Antibody replacements against a RovC-like DNA binding domain

The target is a bacterial T6SS transcription factor RovC-like DNA binding domain-containing protein, possibly a single domain of it: MRVTISSLQDVPPQGAVVTEYDRRHMTQYMRLLDAAGEGASWQEAAQIILGLDAQKEPERVRLVHDAHLERARWLSSEGYRQLAAGRTG

The starting binder is an antibody Fv with these variable domains: VH: EVQLVQSGAEVKKPGASVKVSCKASGYTITDYLMHWVRQAPGQGLEWIGYIFTRLGTTTYRRKFQGRVTMTADTSTSTVYMELSSLRSEDTAVYYCARGDLSSLALDYWGQGTLVTVSS VL: DVQVTQSPSSLSASVGDRVTITCRSSQSHPGILGKPFISWYLHKPGKAPQLLIYENSNRASGVPDRFSGSGSGTDFTLTISSLQPEDFATYYCQQNRLKSVTFGQGTKVEIK

Modelled complex:
């Protein structure tokens, strides 16, 4: 497990295949889903989970947050099947 | 080598405040959370809260909201926890612990600081 | 708020025994999608707690392979496959969410 804040892209790689980026950020994805379920604001989630300063760059930070949350929702509803079948490339 | 070194034991009267320090070395403190956890005599571990040292943002357990303040001084790599309006029930060993942002685990712990609140 | 309950509260066992401690969360944790945010700690009198297991099933650096974690959903387990004299300690499970970090109440393991 080797996820750092400095490795975060603005938008995760897209598509129907679970990527290595997704695996490296799986904990952050799950935390984003949990935070949304706890009713946390995007500012709270972005600051604590993603390490981004929502006051300094609010438009970019929101985009980064929303893109990763959307990817996390896809992983939760669809992409998890690739993980359940074992390792995916 | 990661190390967390806490300030020494404190004896306080009810109603006072205590401020415990936790000096970190061997890593970049702005890349991690710093949690505070206590253990009262005969009790289990009790989470107090954490500070994300990069942004200074905090989350406190509801029980401590209004009585606890966590701060960080990144120039000295030191995190502080202040607990006010002390009661005898606050007698405990207080630990700082580094929180990994990915695993959420508390991977390195300070040696603990005994705070005794006696009337 | 997530509640975490451990069982048993204490147990006695002999060296070489297989020991199992359970941890139940009031909220479900998806195990297949990714590792649940469940950690296990060992705490000996006079010492700081020590991380044993993170993300439900990963051993921390330097932790012997007799310690393993498993489980999914609401139920998680720490297993010590062959208890050693140095394993006398209290064990805690812990879950972490953004606004809620909770330790179980602890399980004291006594060596006969």
């Amino acid at each position: 497990m080797r996820v750092t804040i400095s490795s975060l892209q603005d938008v995760p790689p897209q598509g129907a295949v679970v990527t290595e980026y997704d695996r490296r950020h799986m904990t952050q994805y799950m935390r984003l889903l949990d935070a949304a379920g706890e009713g946390a604001s995007w500012q709270e989630a972005a600051q604590i989970i993603l390490g981004l300063d929502a006051q300094k760059e609010p438009e970019r930070v929101r985009l980064v947050h929303d893109a990763h949350l959307e990817r996390a929702r896809w992983l939760s509803s669809e992409g998890y099947r690739q993980l359940a079948a074992g390792r995916t490339g | 080598e990661v190390q967390l070194v806490q300030s020494g034991a404190e004896v306080k009267k009810p109603g006072a405040s205590v401020k415990v320090s936790c000096k970190a070395s061997g890593y970049t403190i702005t890349d991690y959370l710093m949690h505070w956890v206590r253990q009262a005599p005969g009790q289990g571990l009790e989470w107090i809260g954490y500070i994300f040292t990069r942004l200074g943002t905090t989350t406190y357990r509801r029980k401590f909201q209004g009585r606890v303040t966590m701060t960080a001084d990144t120039s000295t790599s030191t995190v502080y926890m202040e607990l006010s309006s002390l009661r005898s029930e606050d007698t405990a060993v207080y630990y700082c612990a580094r929180g990994d942002l990915s695993s959420l685990a508390l991977d390195y712990w300070g040696q603990g600081t005994l705070v005794t609140v006696s009337s | 708020d997530v509640q975490v309950t451990q069982s048993p509260s204490s147990l006695s066992a002999s060296v070489g025994d297989r020991v199992t401690i359970t941890c139940r969360s009031s909220q479900s944790h998806p195990g297949i999608l990714g590792k649940p945010f469940i950690s296990w700690y060992l705490h000996k009198p006079g010492k700081a707690p020590q991380l044993l297991i993170y993300e439900n099933s990963n051993r921390a650096s330097g932790v012997p392979d007799r310690f393993s974690g498993s489980g999914s959903g609401t139920d998680f387990t720490l297993t010590i496959s062959s208890l050693q004299p140095e394993d006398f300690a209290t064990y805690y499970c812990q879950q972490n969410r953004l606004k809620s970090v909770t330790f179980g109440q602890g399980t004291k393991v006594e060596i006969k």

The site is mostly helical. It offers a hydrophobic patch around target M26, M30, L75 and Y80, a charged stretch with R31, D34 and E38, and a surface around E44, Q47 and I48. Numbering is sequential along each chain shown, and each round starts from the running best. Every structure and outcome here is a prediction, with no binding measurements behind it.

1. What does light-chain L98V, in CDR-L3, do to the starting design? Predicted binding is essentially unchanged, so the start remains the running best. Like leucine, valine lies against target A35, E44 and I48 and hydrogen-bonds to E38 through its backbone. It also meets target I49, while light-chain R97 gains contact with target D34. Either aliphatic side chain seems adequate here.

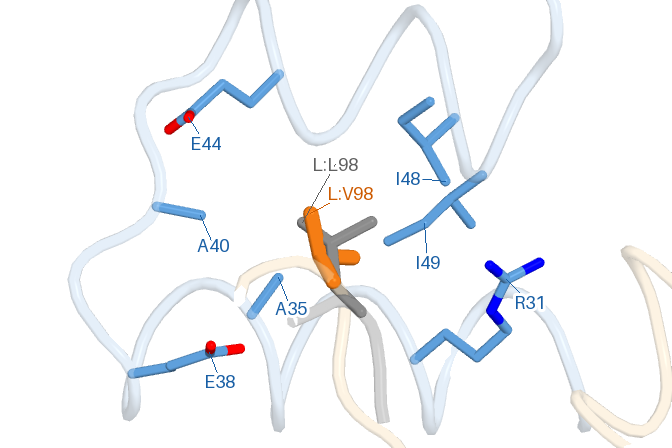
Light-chain L98V is shown with the old side chain in gray, the new one in orange, and target residues including A35, E38, E44 and I48 in blue. Only one of the repeated predictions is pictured each time, with dashes for its possible hydrogen bonds; the text counts only contacts that most of the models share.

2. How does the design respond to heavy-chain Y50R in CDR-H2? It ranks about the same, and the replacement is not kept. Tyrosine rests against target I48, whereas arginine forms a salt bridge with target E44. The new charge pair may roughly repay the lost hydrophobic contact.

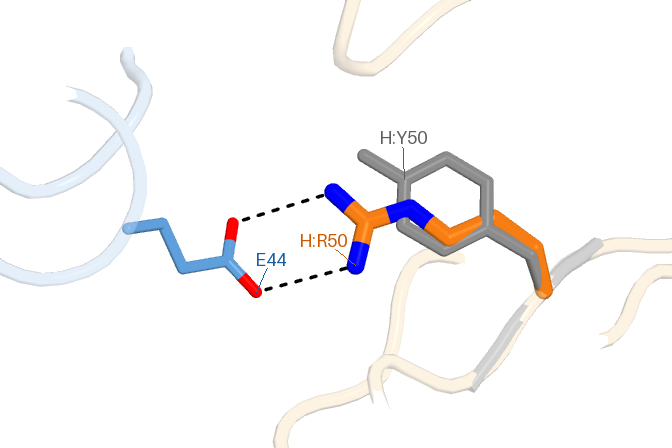
Heavy-chain Y50R appears beside target E44, with the old binder laid onto the new pose.

3. What follows from heavy-chain L55K + light-chain L33K, in CDR-H2 and CDR-L1? The modelled interaction gets far weaker, and both are discarded. Heavy-chain L55 lies against target Q47, and light-chain L33 sits among target M26, M30, L75, S76 and Y80. With the lysines, the binder cannot be placed reliably, so there are no new contacts to interpret. This round alone cannot assign the blame.

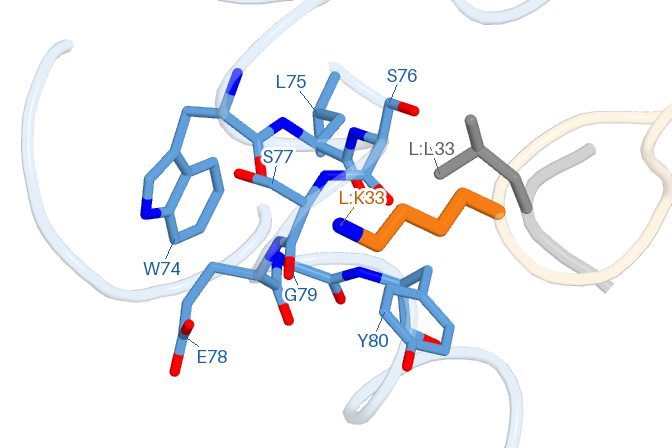
Light-chain L33K is shown near target L75, S76 and Y80, with the variant laid onto the earlier design's pose.

4. What happens with light-chain L33K alone? It is predicted to be tolerated, though it is not adopted. Lysine makes no lasting target contact and the pose shifts. Light-chain I32 now meets target M26, M30 and L33, while light-chain F37 leaves target T27. A neighbouring aliphatic residue apparently takes over the hydrophobic patch. The damage in round 3 therefore probably comes from heavy-chain L55K or from the combination.

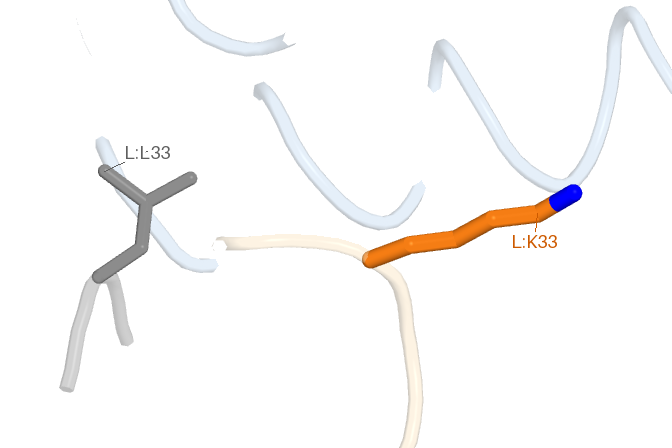
Light-chain L33K is shown with the old binder laid onto the new pose and no target residue close enough to draw.

5. Where does heavy-chain L55I + S103E, in CDR-H2 and CDR-H3, leave the design? It ranks about level with the running best, which stays in place. Isoleucine keeps leucine's contact with target Q47 and adds D53, while neither residue at heavy-chain 103 steadily engages the target. Heavy-chain R54 gains a hydrogen bond to the target G51 backbone, and light-chain H29 meets target D34, but these additions bring no clear net benefit.

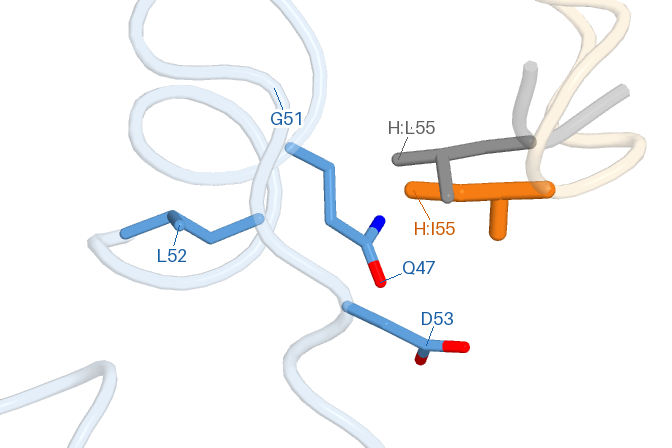
Heavy-chain L55I is shown with target Q47, G51, L52 and D53.

6. What is the effect of heavy-chain S102I in CDR-H3? The modelled interaction holds steady, and serine stays. Serine only grazes target M1, whereas isoleucine settles against target V3. A larger hydrophobic side chain can evidently be accommodated, though its contact seems to add little.

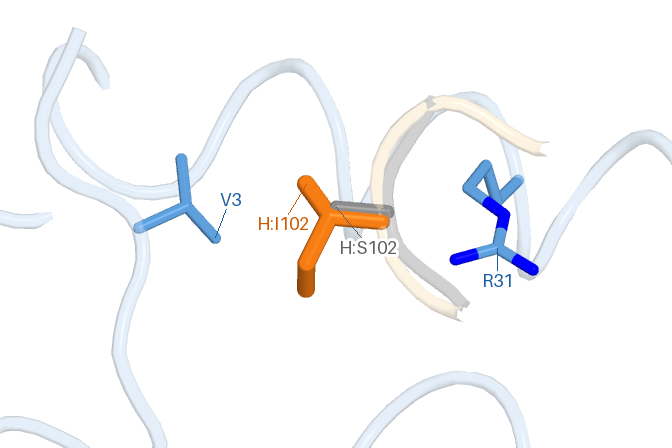
Heavy-chain S102I appears with target V3 and R31, with the old binder laid onto the new pose.

7. How does light-chain F37I, in CDR-L1, fare? Predicted binding is improved, and this becomes the running best. Isoleucine retains the ring's contacts with target M30 and R31 but gives up T27. Nearby, light-chain H29 gains a hydrogen bond to target D34, light-chain R97 also reaches D34, and light-chain L33 meets target L33. Heavy-chain L101 loses its backbone hydrogen bond to target R31. The smaller side chain plausibly lets the light-chain loops sit more snugly against this helix.

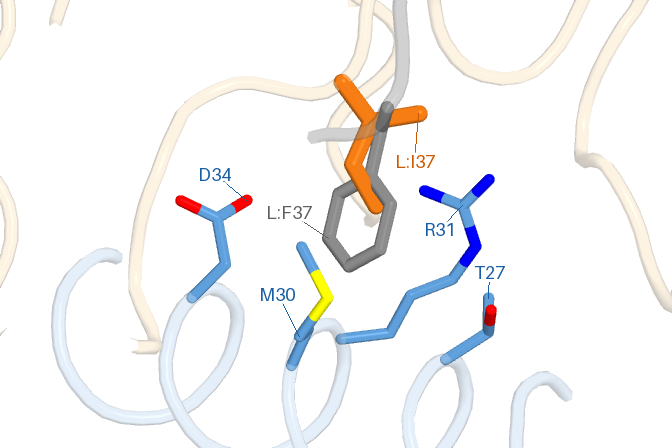
Light-chain F37I is shown with target T27, M30, R31 and D34.

8. What comes of heavy-chain Y32Q + S102Y, in CDR-H1 and CDR-H3? The pair ranks lower and is dropped. Heavy-chain Y32 lies against target R2, a contact that glutamine does not hold. The new tyrosine meets R2 instead, where serine only skims target R2, V3, T27 and R31. Heavy-chain L55 and L101 also gain contacts, so the contacts do not readily explain the decline, and neither replacement is isolated.

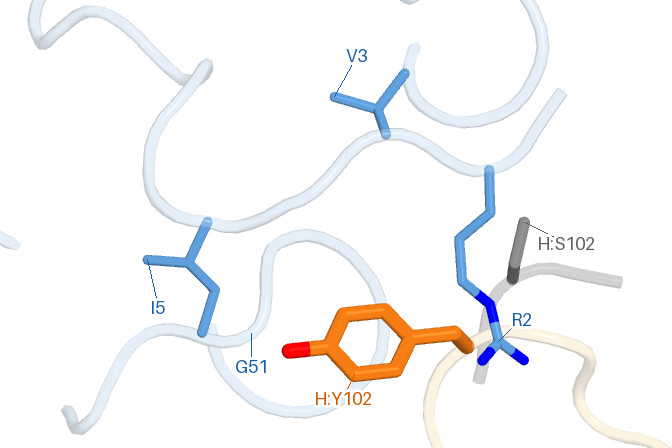
Heavy-chain S102Y is shown with target R2, V3, I5 and G51.

9. What does heavy-chain S102G + light-chain I32L, in CDR-H3 and CDR-L1, produce? The modelled interaction gets stronger, and both are carried forward. In place of serine's glancing contacts, the glycine backbone hydrogen-bonds to target R31 and to the backbone of I48, and neighbouring heavy-chain L101 also meets I48. The light-chain leucine touches target Y80 more lightly than isoleucine does. Light-chain N96 gains a backbone hydrogen bond to target R31, while light-chain H29 loses its bond to target D34. Glycine's flexibility may let the loop present its backbone to the target, although the credit belongs to the pair.

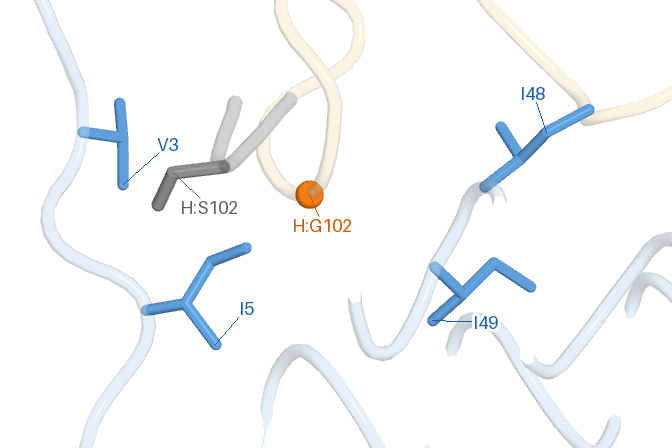
Heavy-chain S102G is shown with target V3, I5, I48 and I49.

10. What changes with heavy-chain L101F + light-chain L33F, in CDR-H3 and CDR-L1? Predicted binding is about the same, so both leucines remain. The heavy-chain ring keeps target I48 and adds R2 and Q47. The light-chain ring keeps target M26, M30, L33, L75 and S76 and adds Y29. Both sites appear to accept phenylalanine, but wider contact does not by itself raise the ranking.

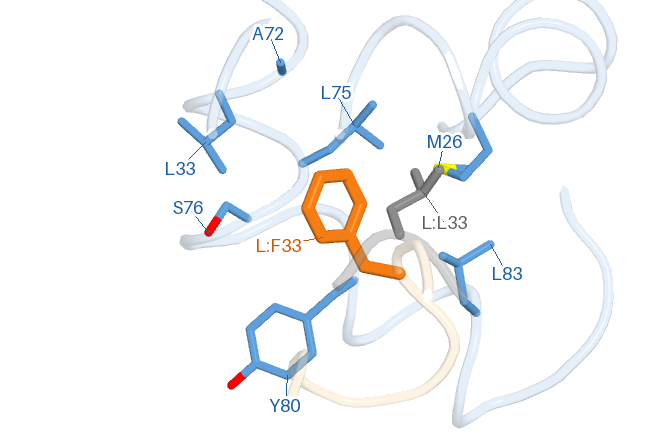
Light-chain L33F appears among target M26, L33, L75, S76 and Y80, with the old binder laid onto the new pose.

11. How does heavy-chain L101W + light-chain E55Q, in CDR-H3 and CDR-L2, compare? The pair is predicted to be severely damaging and is rejected. Tryptophan keeps leucine's contact with target I48 and adds Q47. Light-chain E55 only brushes target T27 and R31, and glutamine brushes R31 alone. These small differences do not explain so large a fall. Tryptophan may be too bulky, or the negative charge near target R31 may matter, but the effects cannot be separated.

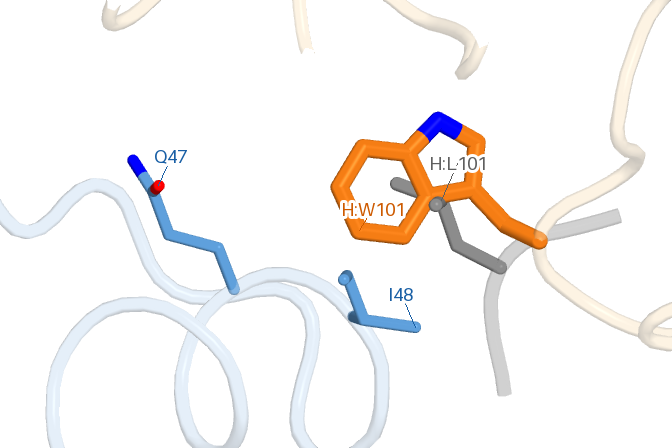
Heavy-chain L101W is shown with target Q47 and I48.

12. What results from heavy-chain D100E + light-chain K35P, in CDR-H3 and CDR-L1? The pair is predicted to be advantageous and joins the running best. Aspartate has no stable target partner, but glutamate, longer by a methylene, forms a salt bridge with target R2. Proline, like lysine, only grazes target M30 and might act by stiffening its loop. Heavy-chain R54 gains hydrogen bonds to target Q47 and the L52 backbone, plus contact with D53, while light-chain R97 loses a salt bridge with target E38. Glutamate's reach is a plausible cause, though it is not tested alone.

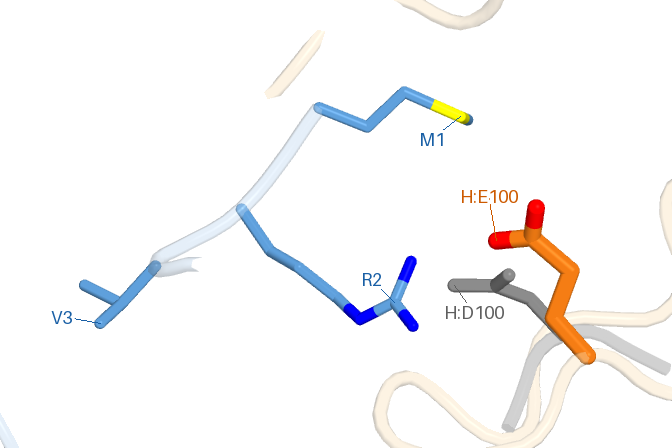
Heavy-chain D100E is shown with target M1, R2 and V3.

13. Where does heavy-chain G102D + light-chain P30F, in CDR-H3 and CDR-L1, rank? It ranks far lower, and neither is kept. Aspartate lies against target R2 but lacks glycine's backbone hydrogen bonds to R31 and I48. Phenylalanine engages target M30 and L33, where proline only skims M30. Heavy-chain R54 also loses its hold on target Q47, L52 and D53. Replacing a glycine and a proline could reshape both loops, and either change may be responsible.

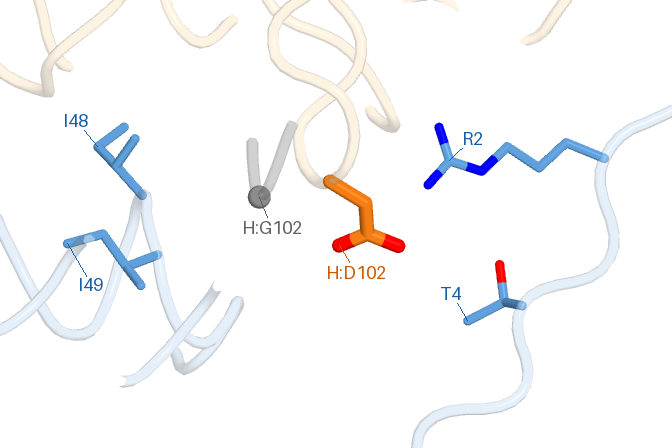
Heavy-chain G102D is shown with target R2, T4, I48 and I49.

14. What does heavy-chain R54G do in CDR-H2? It is predicted to be tolerated, and the running best keeps arginine. Glycine gives up the hydrogen bonds to target Q47 and L52 and the contact with D53, leaving faint contact with Q47 and Q55. Meanwhile, heavy-chain T57 gains a hydrogen bond to target E44, and light-chain L98 meets target A45. Either these compensate or the arginine's contacts contribute little.

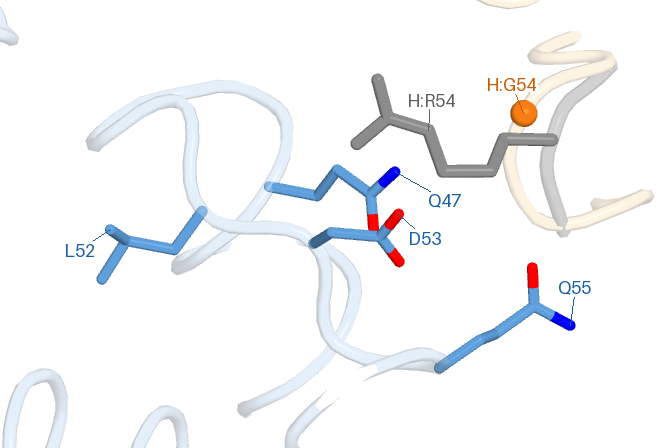
Heavy-chain R54G is shown with target Q47, L52, D53 and Q55.

15. How does the design respond to light-chain L32F + S100G, in CDR-L1 and CDR-L3? Predicted binding is reduced, and the pair is set aside. Phenylalanine rests against target Y80, as leucine does in the running best. Serine hydrogen-bonds to target E38 through both backbone and side chain, whereas glycine makes no lasting contact. Light-chain L98 also loses its backbone bond to E38, and light-chain R97 moves its salt bridge from target D34 to E38. Disruption of this network is a likely cause, although the ring may contribute.

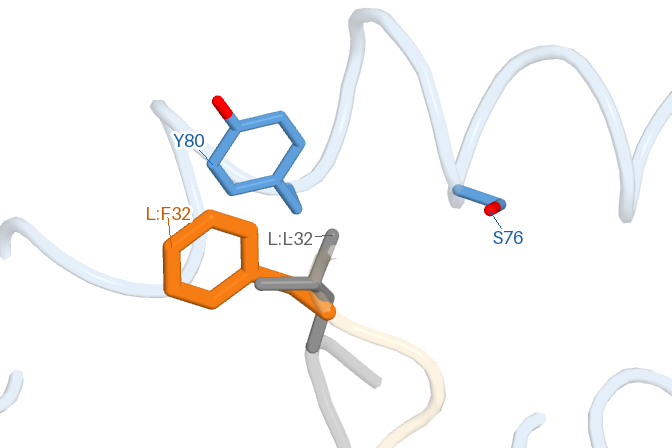
Light-chain L32F is shown with target S76 and Y80.

The overall best comes from round 12 and carries heavy-chain D100E + S102G with light-chain I32L + K35P + F37I. It ranks far higher than the start, and its interface is predicted with moderate confidence.

Its sequences are: VH: EVQLVQSGAEVKKPGASVKVSCKASGYTITDYLMHWVRQAPGQGLEWIGYIFTRLGTTTYRRKFQGRVTMTADTSTSTVYMELSSLRSEDTAVYYCARGELGSLALDYWGQGTLVTVSS VL: DVQVTQSPSSLSASVGDRVTITCRSSQSHPGLLGPPIISWYLHKPGKAPQLLIYENSNRASGVPDRFSGSGSGTDFTLTISSLQPEDFATYYCQQNRLKSVTFGQGTKVEIK

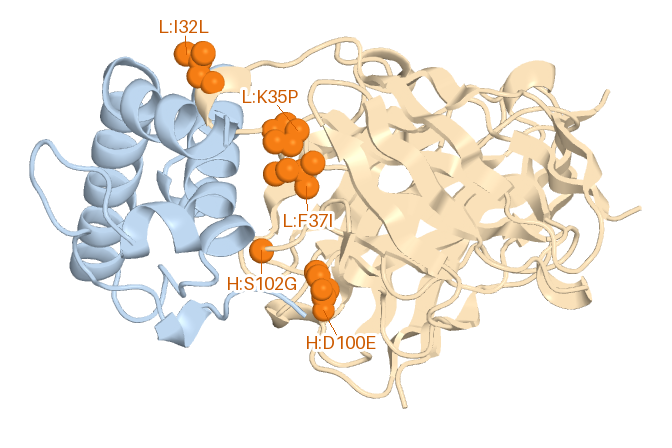
The whole final complex is shown with the target in pale blue, the binder in pale orange, and side chains that differ from the start as orange spheres.

Against this target, the predictions favor hydrophobic cover for the nonpolar patches. Light-chain L32, L33 and I37 cover target M26, M30, L75 and Y80, and isoleucine in place of phenylalanine at 37 is the only gain traced to a single replacement. Heavy-chain L33, Y50, F52 and L101 join light-chain L98 around target I48.

The favored polar contacts come largely from CDR-H3 and CDR-L3. Glutamate at heavy-chain 100 reaches target R2, and glycine at heavy-chain 102 offers its backbone to target R31 and I48, though each arrives with a partner replacement. Acidic light-chain E55 pairs with target R31, while basic light-chain R97 and K99 and the hydroxyl of S100 serve target D34, E38 and E44. Heavy-chain 50 and 54 and light-chain 33 and 98 each accept a single replacement with little predicted effect.

The predictions disfavor lysines at both heavy-chain 55 and light-chain 33, heavy-chain L101W + light-chain E55Q, and heavy-chain G102D + light-chain P30F most strongly. Heavy-chain Y32Q + S102Y and light-chain L32F + S100G are also best avoided. Each warning applies to the pair, since no single member is shown to be damaging alone.